Interviewer: Which surface does this nanobody cover? Its target is the transcriptional regulator YqjI from Bacillota, possibly a single domain of it.

Target: MKIQENLKRGMTELLILHLLKEDDMYGYQLTQELEKRSEGLFILKEGTMYPSLYRLIDKGMISDRKELIGKRRVRVYYHIEQAGIEYLDAIYGEYLSITEGIHKILNYTGE

Starting nanobody: QLQLVESGGGLVQAGGSLRLSCTASGSTTFMGWFRQGPGKEREFVAVIDVDDGSTYYVDSVKGRFTISRDNAKNTLYLQMNSLKSEDTAVYYCAAEASSPPGVFYWGKGTRVTVSS

In silico complex, binder last:
């Protein structure tokens, strides 16, 4: 469903950018940090995460650097770019605004 | 050690089609295609999640290229339709092994040349 896909993508991108703002990380590290910091509530499979990473790279929000470990074997670290920091701030701001609106609706008395 | 063997490259006329294959020698968590054109950096083309089959494509190939995987054969495919001269590149299969995590493996590449 299109709405669910867009919402899921936005949350995944928000969290990836947040982690990379703190430090460069490789893909497995990102999944481990998400699970650890959410106390198991946010589990992102590596196969699901990589499409989000490559989308962010394609948009210029993050970059990668390769650390060679052998012939045709690399560890890929991701790095947030200035455009990614701005995008993170924008989507976090929208998240806060939507969350506030939801709380106002849920708490609406009408009286 | 994960081994990746690509095949299916060749010379093709603009507007034509070509199918690339890549066989992995072991368990993977992710597989994808990258390419490097003459004088360019290696760029992302398409990826597929090994478990749930979700895919993502670079905008320049959306609607023309289809990535797919045969789980039984541990083989990744790239169906390339409506080929353009800018698709000329060496195409690389890439995968992340299930163990050790966080390590990418690359094949030797297969050359695709699109003539006008």
């Amino acid at each position: 469903m299109k709405i669910q896909e867009n919402l899921k993508r936005g949350m995944t991108e928000l969290l990836i950018l947040h982690l990379l703002k703190e430090d460069d990380m490789y893909g497995y590290q990102l999944t481990q940090e998400l699970e650890k910091r959410s106390e198991g509530l946010f589990i992102l499979k590596e196969g699901t995460m990589y499409p989000s990473l490559y989308r962010l790279i394609d948009k210029g929000m993050i970059s990668d650097r390769k650390e060679l470990i052998g012939k045709r074997r690399v560890r890929v670290y991701y790095h947030i770019e200035q455009a990614g920091i701005e995008y993170l701030d924008a989507i976090y701001g929208e998240y806060l605004s939507i969350t506030e609106g939801i709380h106002k609706i849920l708490n609406y008395t009408g009286e | 050690q994960l081994q990746l063997v690509e095949s299916g490259g060749g010379l093709v006329q603009a507007g034509g089609s070509l199918r690339l294959s890549c066989t992995a020698s072991g368990s993977t968590t992710f597989m994808g295609w990258f390419r490097q054109g003459p004088g360019k950096e290696r760029e992302f083309v398409a990826v597929i999640d090994v478990d749930d089959g979700s895919t993502y494509y670079v905008d320049s190939v959306k609607g023309r290229f289809t990535i797919s995987r045969d789980n039984a054969k541990n083989t990744l495919y790239l169906q390339m339709n409506s080929l353009k001269s800018e698709d000329t590149a060496v195409y690389y299969c890439a995968a992340e092994a299930s163990s050790p995590p966080g390590v990418f493996y690359w094949g030797k590449g297969t050359r695709v040349t699109v003539s006008s």

Designer: It covers a helical patch around the target's Gly47, Tyr50, Pro51 and Tyr54, and a stretch from Arg72 to Val76 that is mostly strand. Numbering runs sequentially along each chain, without an antibody scheme. All structures and effects here are computed predictions, and none is measured.

Interviewer: Would one expect the binder's Phe30Val mutant to bind less well than the start, our reference?

Designer: Yes, weaker binding is expected. Phe30 rests against target Tyr50 and Tyr54, and valine may be too short to do so. The mutant cannot be placed reliably, so its contacts are unknown.

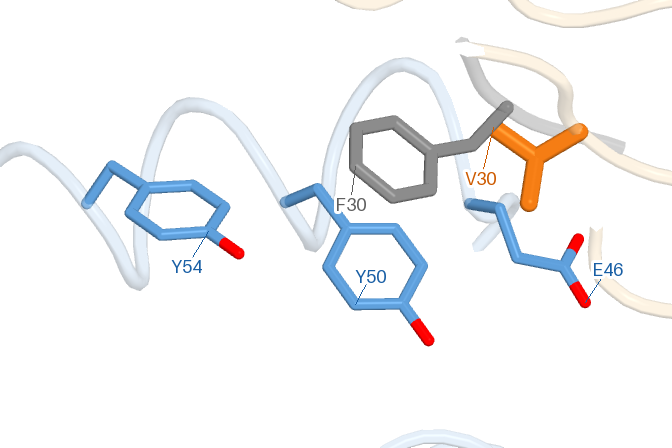
Phe30Val, with the old side chain gray, the new one orange, and target Glu46, Tyr50 and Tyr54 blue. Here and below, any dashes link polar atoms that lie close in one sampled model; a bond that most other predictions lack is treated as absent in the text.

Interviewer: Is binding lower or higher after Asp49Lys with Tyr56Trp?

Designer: Lower, by prediction. Asp49 hydrogen-bonds to the backbone of target Thr48, while Tyr56 lies against target Pro51, Tyr54 and Arg55. Larger residues may crowd this helix, but the mutant's position is uncertain and neither change is isolated.

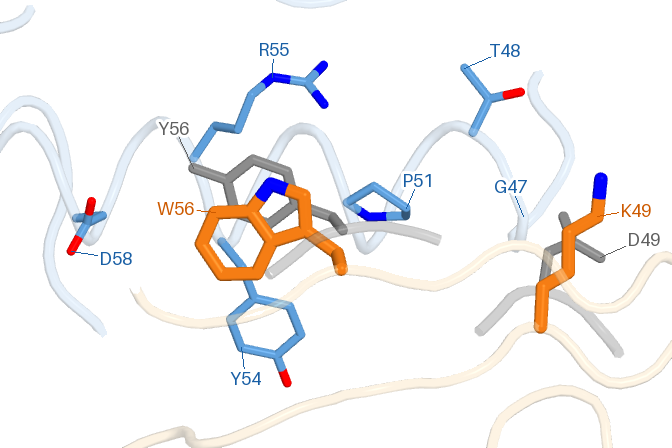
Asp49Lys and Tyr56Trp near target Gly47, Thr48, Pro51, Tyr54 and Arg55.

Interviewer: After Phe30Tyr and Phe104Leu, does the nanobody bind more or less tightly?

Designer: Less tightly, the model suggests. Both phenylalanines touch target Tyr50, so adding a hydroxyl to one and replacing the other's ring could disturb a shared cluster. There is no dependable mutant complex to confirm that.

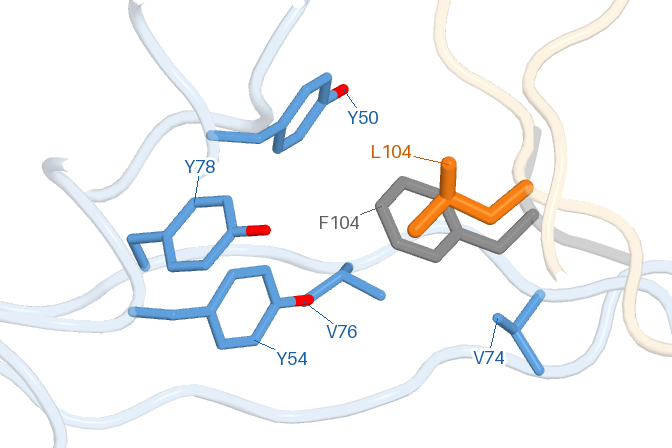
Phe104Leu near target Tyr50, Val74 and Val76.

Interviewer: With Asp49Ser, does binding go down?

Designer: No, predicted binding rises sharply, and this becomes the reference. Serine trades the aspartate's bond to the target's Thr48 backbone for one to the Gly47 backbone, and touches Pro51. Binder Asp51 also bonds to that Gly47 backbone, while binder Asp52 and Phe44 reach target Thr48 and Asp58, respectively. A small, neutral hydroxyl is probably easier to bury here than a carboxylate.

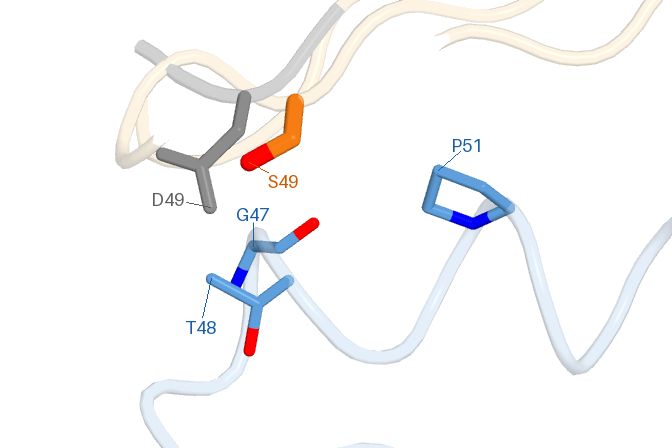
Asp49Ser beside target Gly47, Thr48 and Pro51.

Interviewer: Is weaker binding predicted for Val103Trp?

Designer: Yes, that is the prediction. Valine touches only target Ile69, whereas tryptophan also reaches Arg73, Val74 and Arg75. However, binder Trp106 loses its backbone hydrogen bond to target Arg72, so the bulk may disturb the neighbouring backbone pairing.

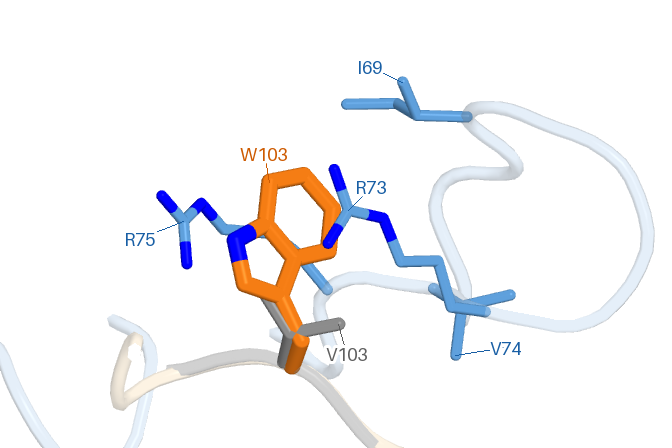
Val103Trp with target Ile69, Arg73, Val74 and Arg75.

Interviewer: Do Asp51Gln and Pro100Asp together leave binding lower or higher?

Designer: Higher in the model, and both join the reference. Gln51 keeps the contact with target Lys45 and the Gly47 backbone bond, and adds a bond to the Thr48 backbone, plausibly because an amide can donate hydrogen bonds. Position 100, previously without a steady partner, now grazes target Arg73. Binder Gly102 loses a backbone bond to target Arg75. Either change could carry the gain.

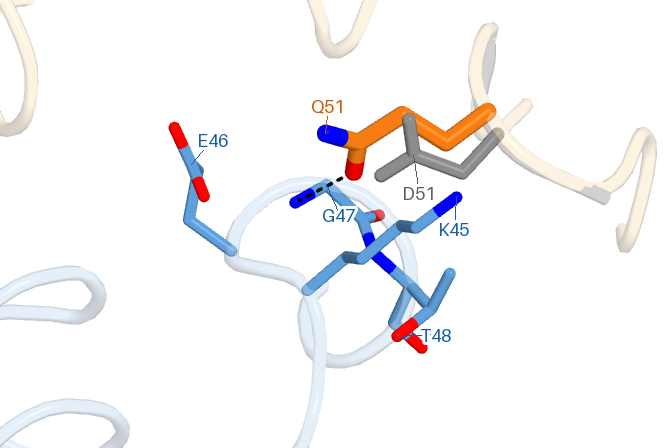
Asp51Gln beside target Lys45, Gly47 and Thr48.

Interviewer: Does Phe104Met hold the target more or less firmly?

Designer: Apparently neither, as computed binding looks unchanged, and Phe104 stays. Methionine gives up target Tyr50 but keeps Val76 and the backbone bond to Val74. Binder Gly102 regains its bond to target Arg75, while Gln51 loses its bond to target Thr48.

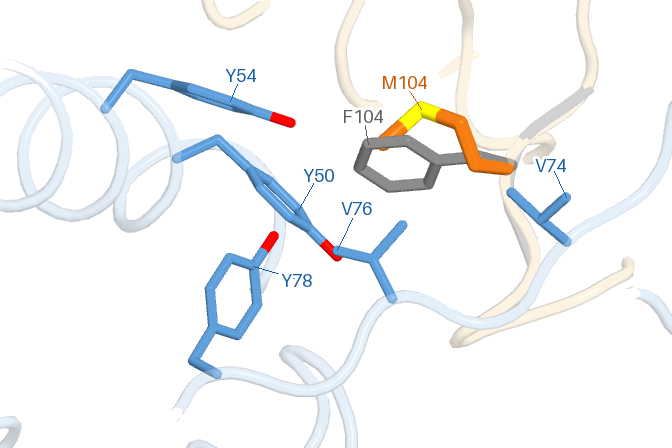
Phe104Met near target Tyr50, Val74 and Val76.

Interviewer: After Thr29Ser with Ser49Asp, does binding drop?

Designer: Yes, the predicted drop is large. Ser29 bonds to target Glu46, where threonine only brushed Gly47. But binder positions 49 and 51 lose their bonds to the target backbone, and Asp52 leaves target Thr48. The earlier single change at 49 makes aspartate the likely cause.

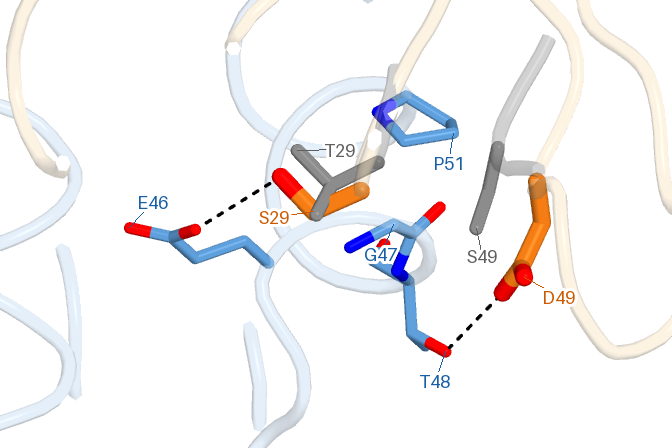
Thr29Ser and Ser49Asp with target Glu46, Gly47, Thr48 and Pro51.

Interviewer: Should Asp52Gln bind less well than the reference?

Designer: Yes, weaker binding is predicted. The side chain moves from target Thr48 to Gly47, and binder Ser49 and Gln51 lose their bonds to that glycine. Gln51 also leaves target Lys45. This disruption seems to outweigh a new bond from binder Tyr105 to target Arg73.

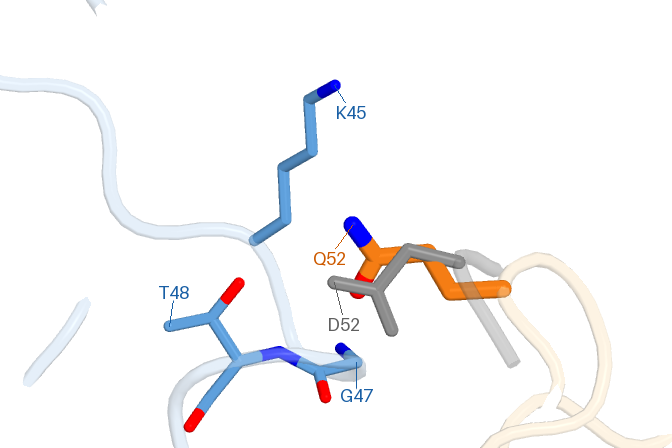
Asp52Gln near target Lys45, Gly47 and Thr48.

Interviewer: Is affinity lower or higher with Phe104Trp?

Designer: Lower, as modelled. Tryptophan retains phenylalanine's contacts and adds packing against target Tyr54 and Val74, but binder Phe30 loses its hold on Tyr54. The larger ring may compete with its own neighbour.

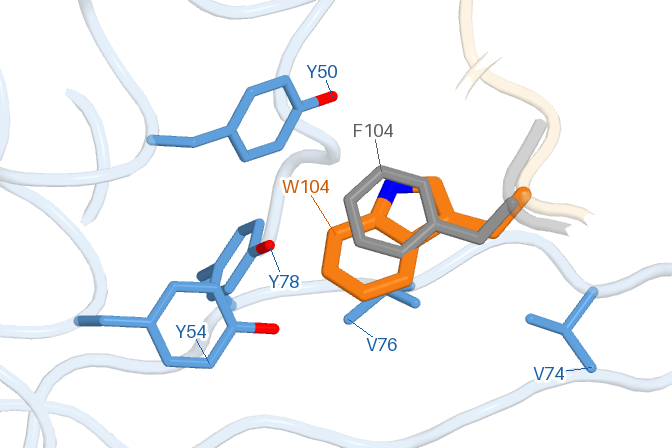
Phe104Trp among target Tyr50, Tyr54, Val74 and Val76.

Interviewer: After Thr29His, is the grip tighter or looser?

Designer: Neither, the prediction suggests, so Thr29 remains. Threonine hardly reaches target Gly47, while histidine lies against Glu46 and hydrogen-bonds to it. That bond may do little more than replace bonds to water.

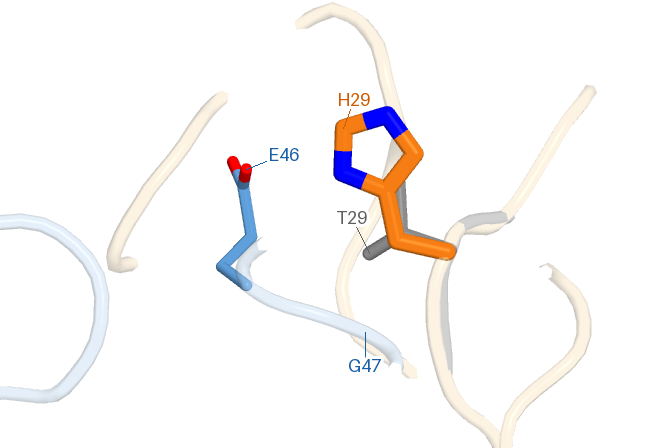
Thr29His beside target Glu46 and Gly47.

Interviewer: With Gln51Asp and Val103Glu, does binding decline?

Designer: Yes, it is predicted to decline. Glu103 keeps target Ile69 and adds salt bridges to Arg73 and Arg75. Yet position 51 loses its bond to the target's Thr48 backbone, and binder Trp106 loses its backbone bond to target Arg72. The charge pairs apparently cannot compensate, though the two changes cannot be separated.

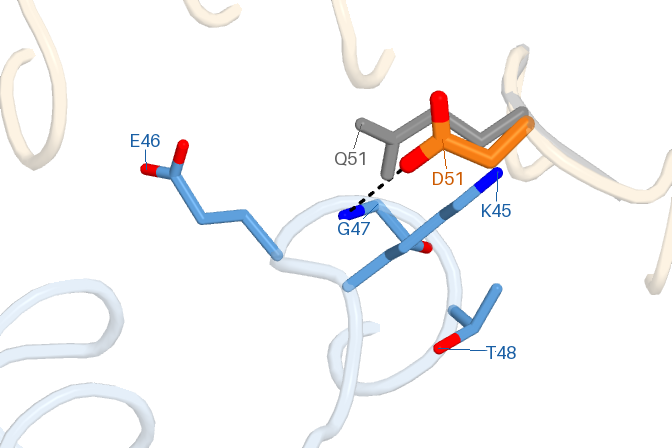
Gln51Asp near target Lys45, Gly47 and Thr48.

Interviewer: Would one expect Phe30Gln with Asp100Trp to bind less well?

Designer: Yes, far weaker binding is expected. In the reference, Phe30 meets target Tyr50 and Tyr54, and Asp100 skims target Arg73. No trustworthy arrangement emerges for the mutant. Lost aromatic packing is a plausible cause, but the tryptophan could contribute.

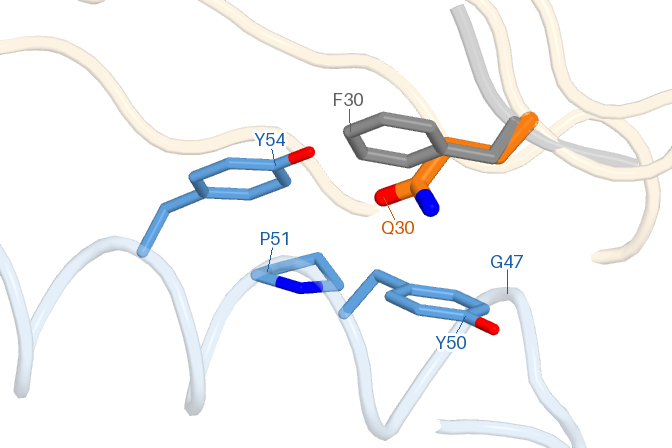
Phe30Gln near target Tyr50, Pro51 and Tyr54.

Interviewer: Is binding lower or higher after Gln51Asp plus Gly102Pro?

Designer: Much lower, by prediction. Proline presses on target Tyr26 and Tyr28, which glycine only grazes. Position 51 again loses its bond to target Thr48, and binder Trp106 leaves target Lys66. Proline may restrict the loop, compounding any cost at 51.

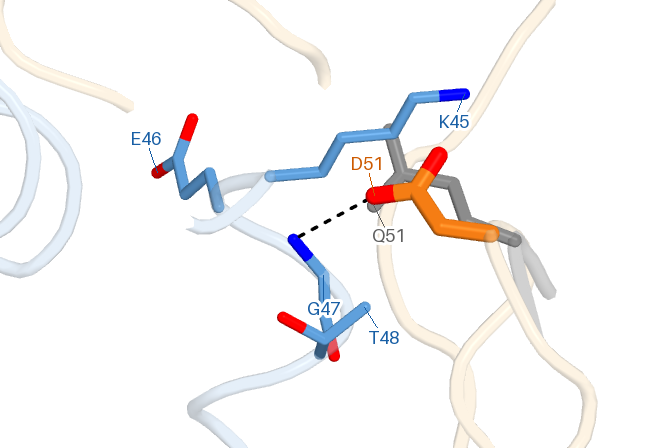
Gln51Asp with target Lys45, Glu46, Gly47 and Thr48.

Interviewer: Does Glu96Ile bind more or less strongly?

Designer: More strongly in the model, and it becomes the reference. Glutamate hydrogen-bonds to target Tyr50 but sits against the similarly charged Glu46. Isoleucine simply packs against Tyr50, probably relieving repulsion. Binder Ser49 gains bonds to target Thr48 and Val103 reaches target Arg73, although binder Trp106 loses target Lys66 and its Arg72 backbone bond.

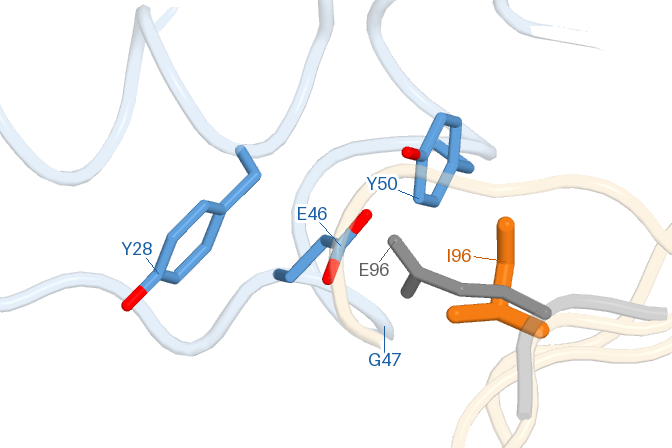
Glu96Ile near target Tyr28, Glu46 and Tyr50.

Interviewer: Does binding go down with Gly102Ala?

Designer: Yes, computed binding goes down. Glycine's backbone now bonds to target Glu46, whereas alanine leans on Tyr26 and Tyr28. Despite some gains elsewhere, binder Ser49 loses its bonds to target Thr48 and its contact with Pro51. Even a methyl group may shift the fit.

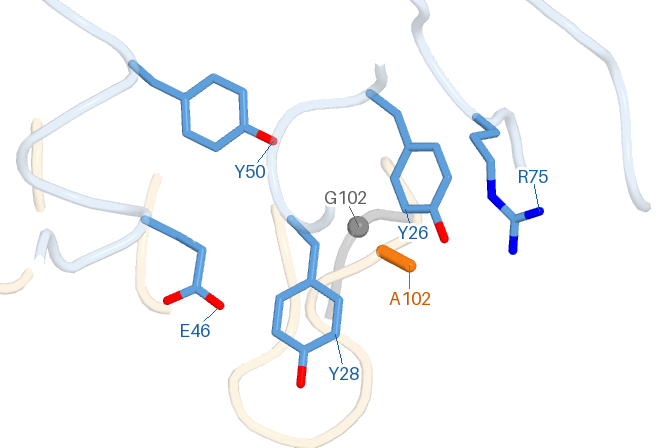
Gly102Ala beside target Tyr26, Tyr28 and Glu46.

Interviewer: Is weaker binding expected from Thr29Asp with Phe104Met?

Designer: No, comparable binding is predicted, and neither is adopted. Position 29 still only brushes target Gly47. Methionine again gives up target Tyr50 while preserving the Val76 contact and Val74 backbone bond, which may be what matters most there.

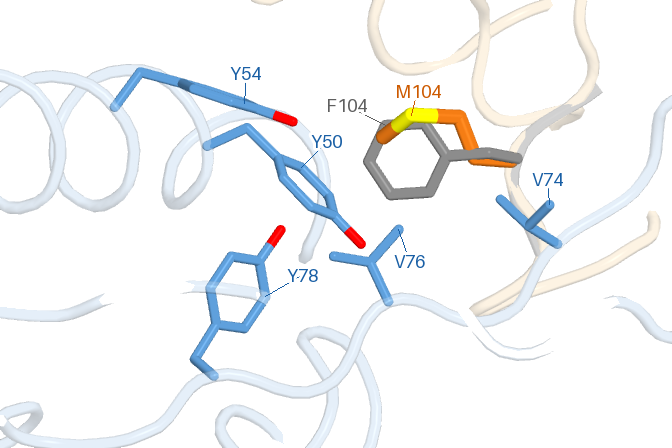
Phe104Met with target Tyr50, Val74 and Val76.

Interviewer: Is affinity lower or higher after Tyr56Asn?

Designer: Predicted affinity is lower. Tyrosine spans target Pro51, Tyr54, Arg55 and Asp58, hydrogen-bonding to the last. Asparagine bonds to the Pro51 backbone but reaches neither Tyr54 nor Asp58, and binder Ser49 loses its bonds to target Thr48. The ring's coverage seems hard to replace.

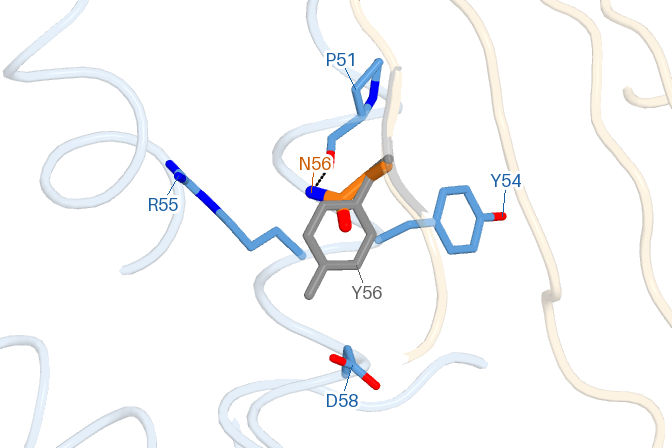
Tyr56Asn near target Pro51, Tyr54, Arg55 and Asp58.

Interviewer: After Asp52Tyr and Pro101Thr, does it bind more or less tightly?

Designer: Far less tightly, the model suggests. The two positions still touch target Thr48 and Tyr28, respectively, so their own contacts do not explain it. Binder Ser49 and Gln51 lose bonds to target Thr48 and Gly47, suggesting an indirect disturbance from either change or both.

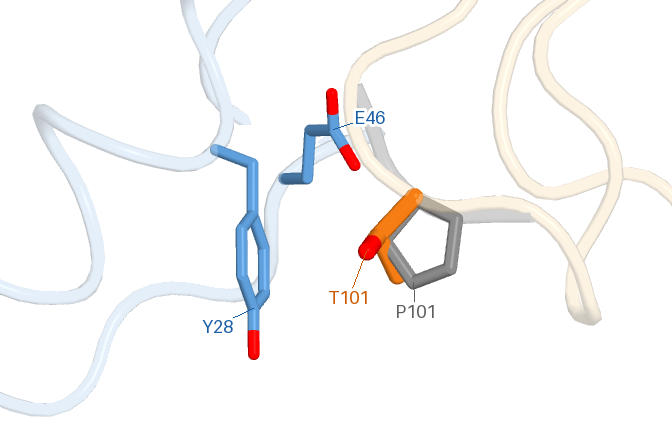
Pro101Thr beside target Tyr28 and Glu46.

Interviewer: Which design comes out best overall?

Designer: The one carrying Asp49Ser, Asp51Gln, Glu96Ile and Pro100Asp. It is predicted to bind far better than the start, with a confidently modelled interface in which binder Asp100 forms a salt bridge to target Arg73.

Final nanobody: QLQLVESGGGLVQAGGSLRLSCTASGSTTFMGWFRQGPGKEREFVAVISVQDGSTYYVDSVKGRFTISRDNAKNTLYLQMNSLKSEDTAVYYCAAIASSDPGVFYWGKGTRVTVSS

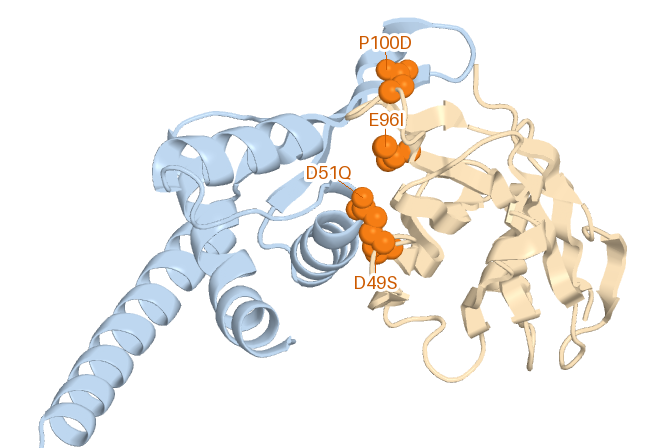
The final complex, with the target pale blue, the binder pale orange, and side chains that differ from the start as orange spheres.

Interviewer: What does this target want from a binder?

Designer: Against target Gly47 and Thr48, the predictions favor neutral hydrogen-bonding groups: above all a small serine at binder position 49, and probably glutamine at 51, whose gain comes paired with Asp100. Next to target Glu46 and Tyr50, they favor hydrophobic isoleucine at 96 over an acid. They also favor keeping the binder's aromatic Phe30 and Tyr56 over the helix, where its Phe34, Phe44 and Val47 help surround target Tyr54.

Along the target strand, binder position 104 pairs its backbone with target Val74 and accepts phenylalanine or methionine. Valine suits 103, glycine suits 102 and aspartate suits 52, while 29 appears tolerant.

The predictions argue against aspartate at 49, tryptophan at 103 or 104, and larger residues at 52 or 102. Extra contacts at one position often come at the expense of hydrogen bonds or packing elsewhere, so each change has to be judged across the whole interface.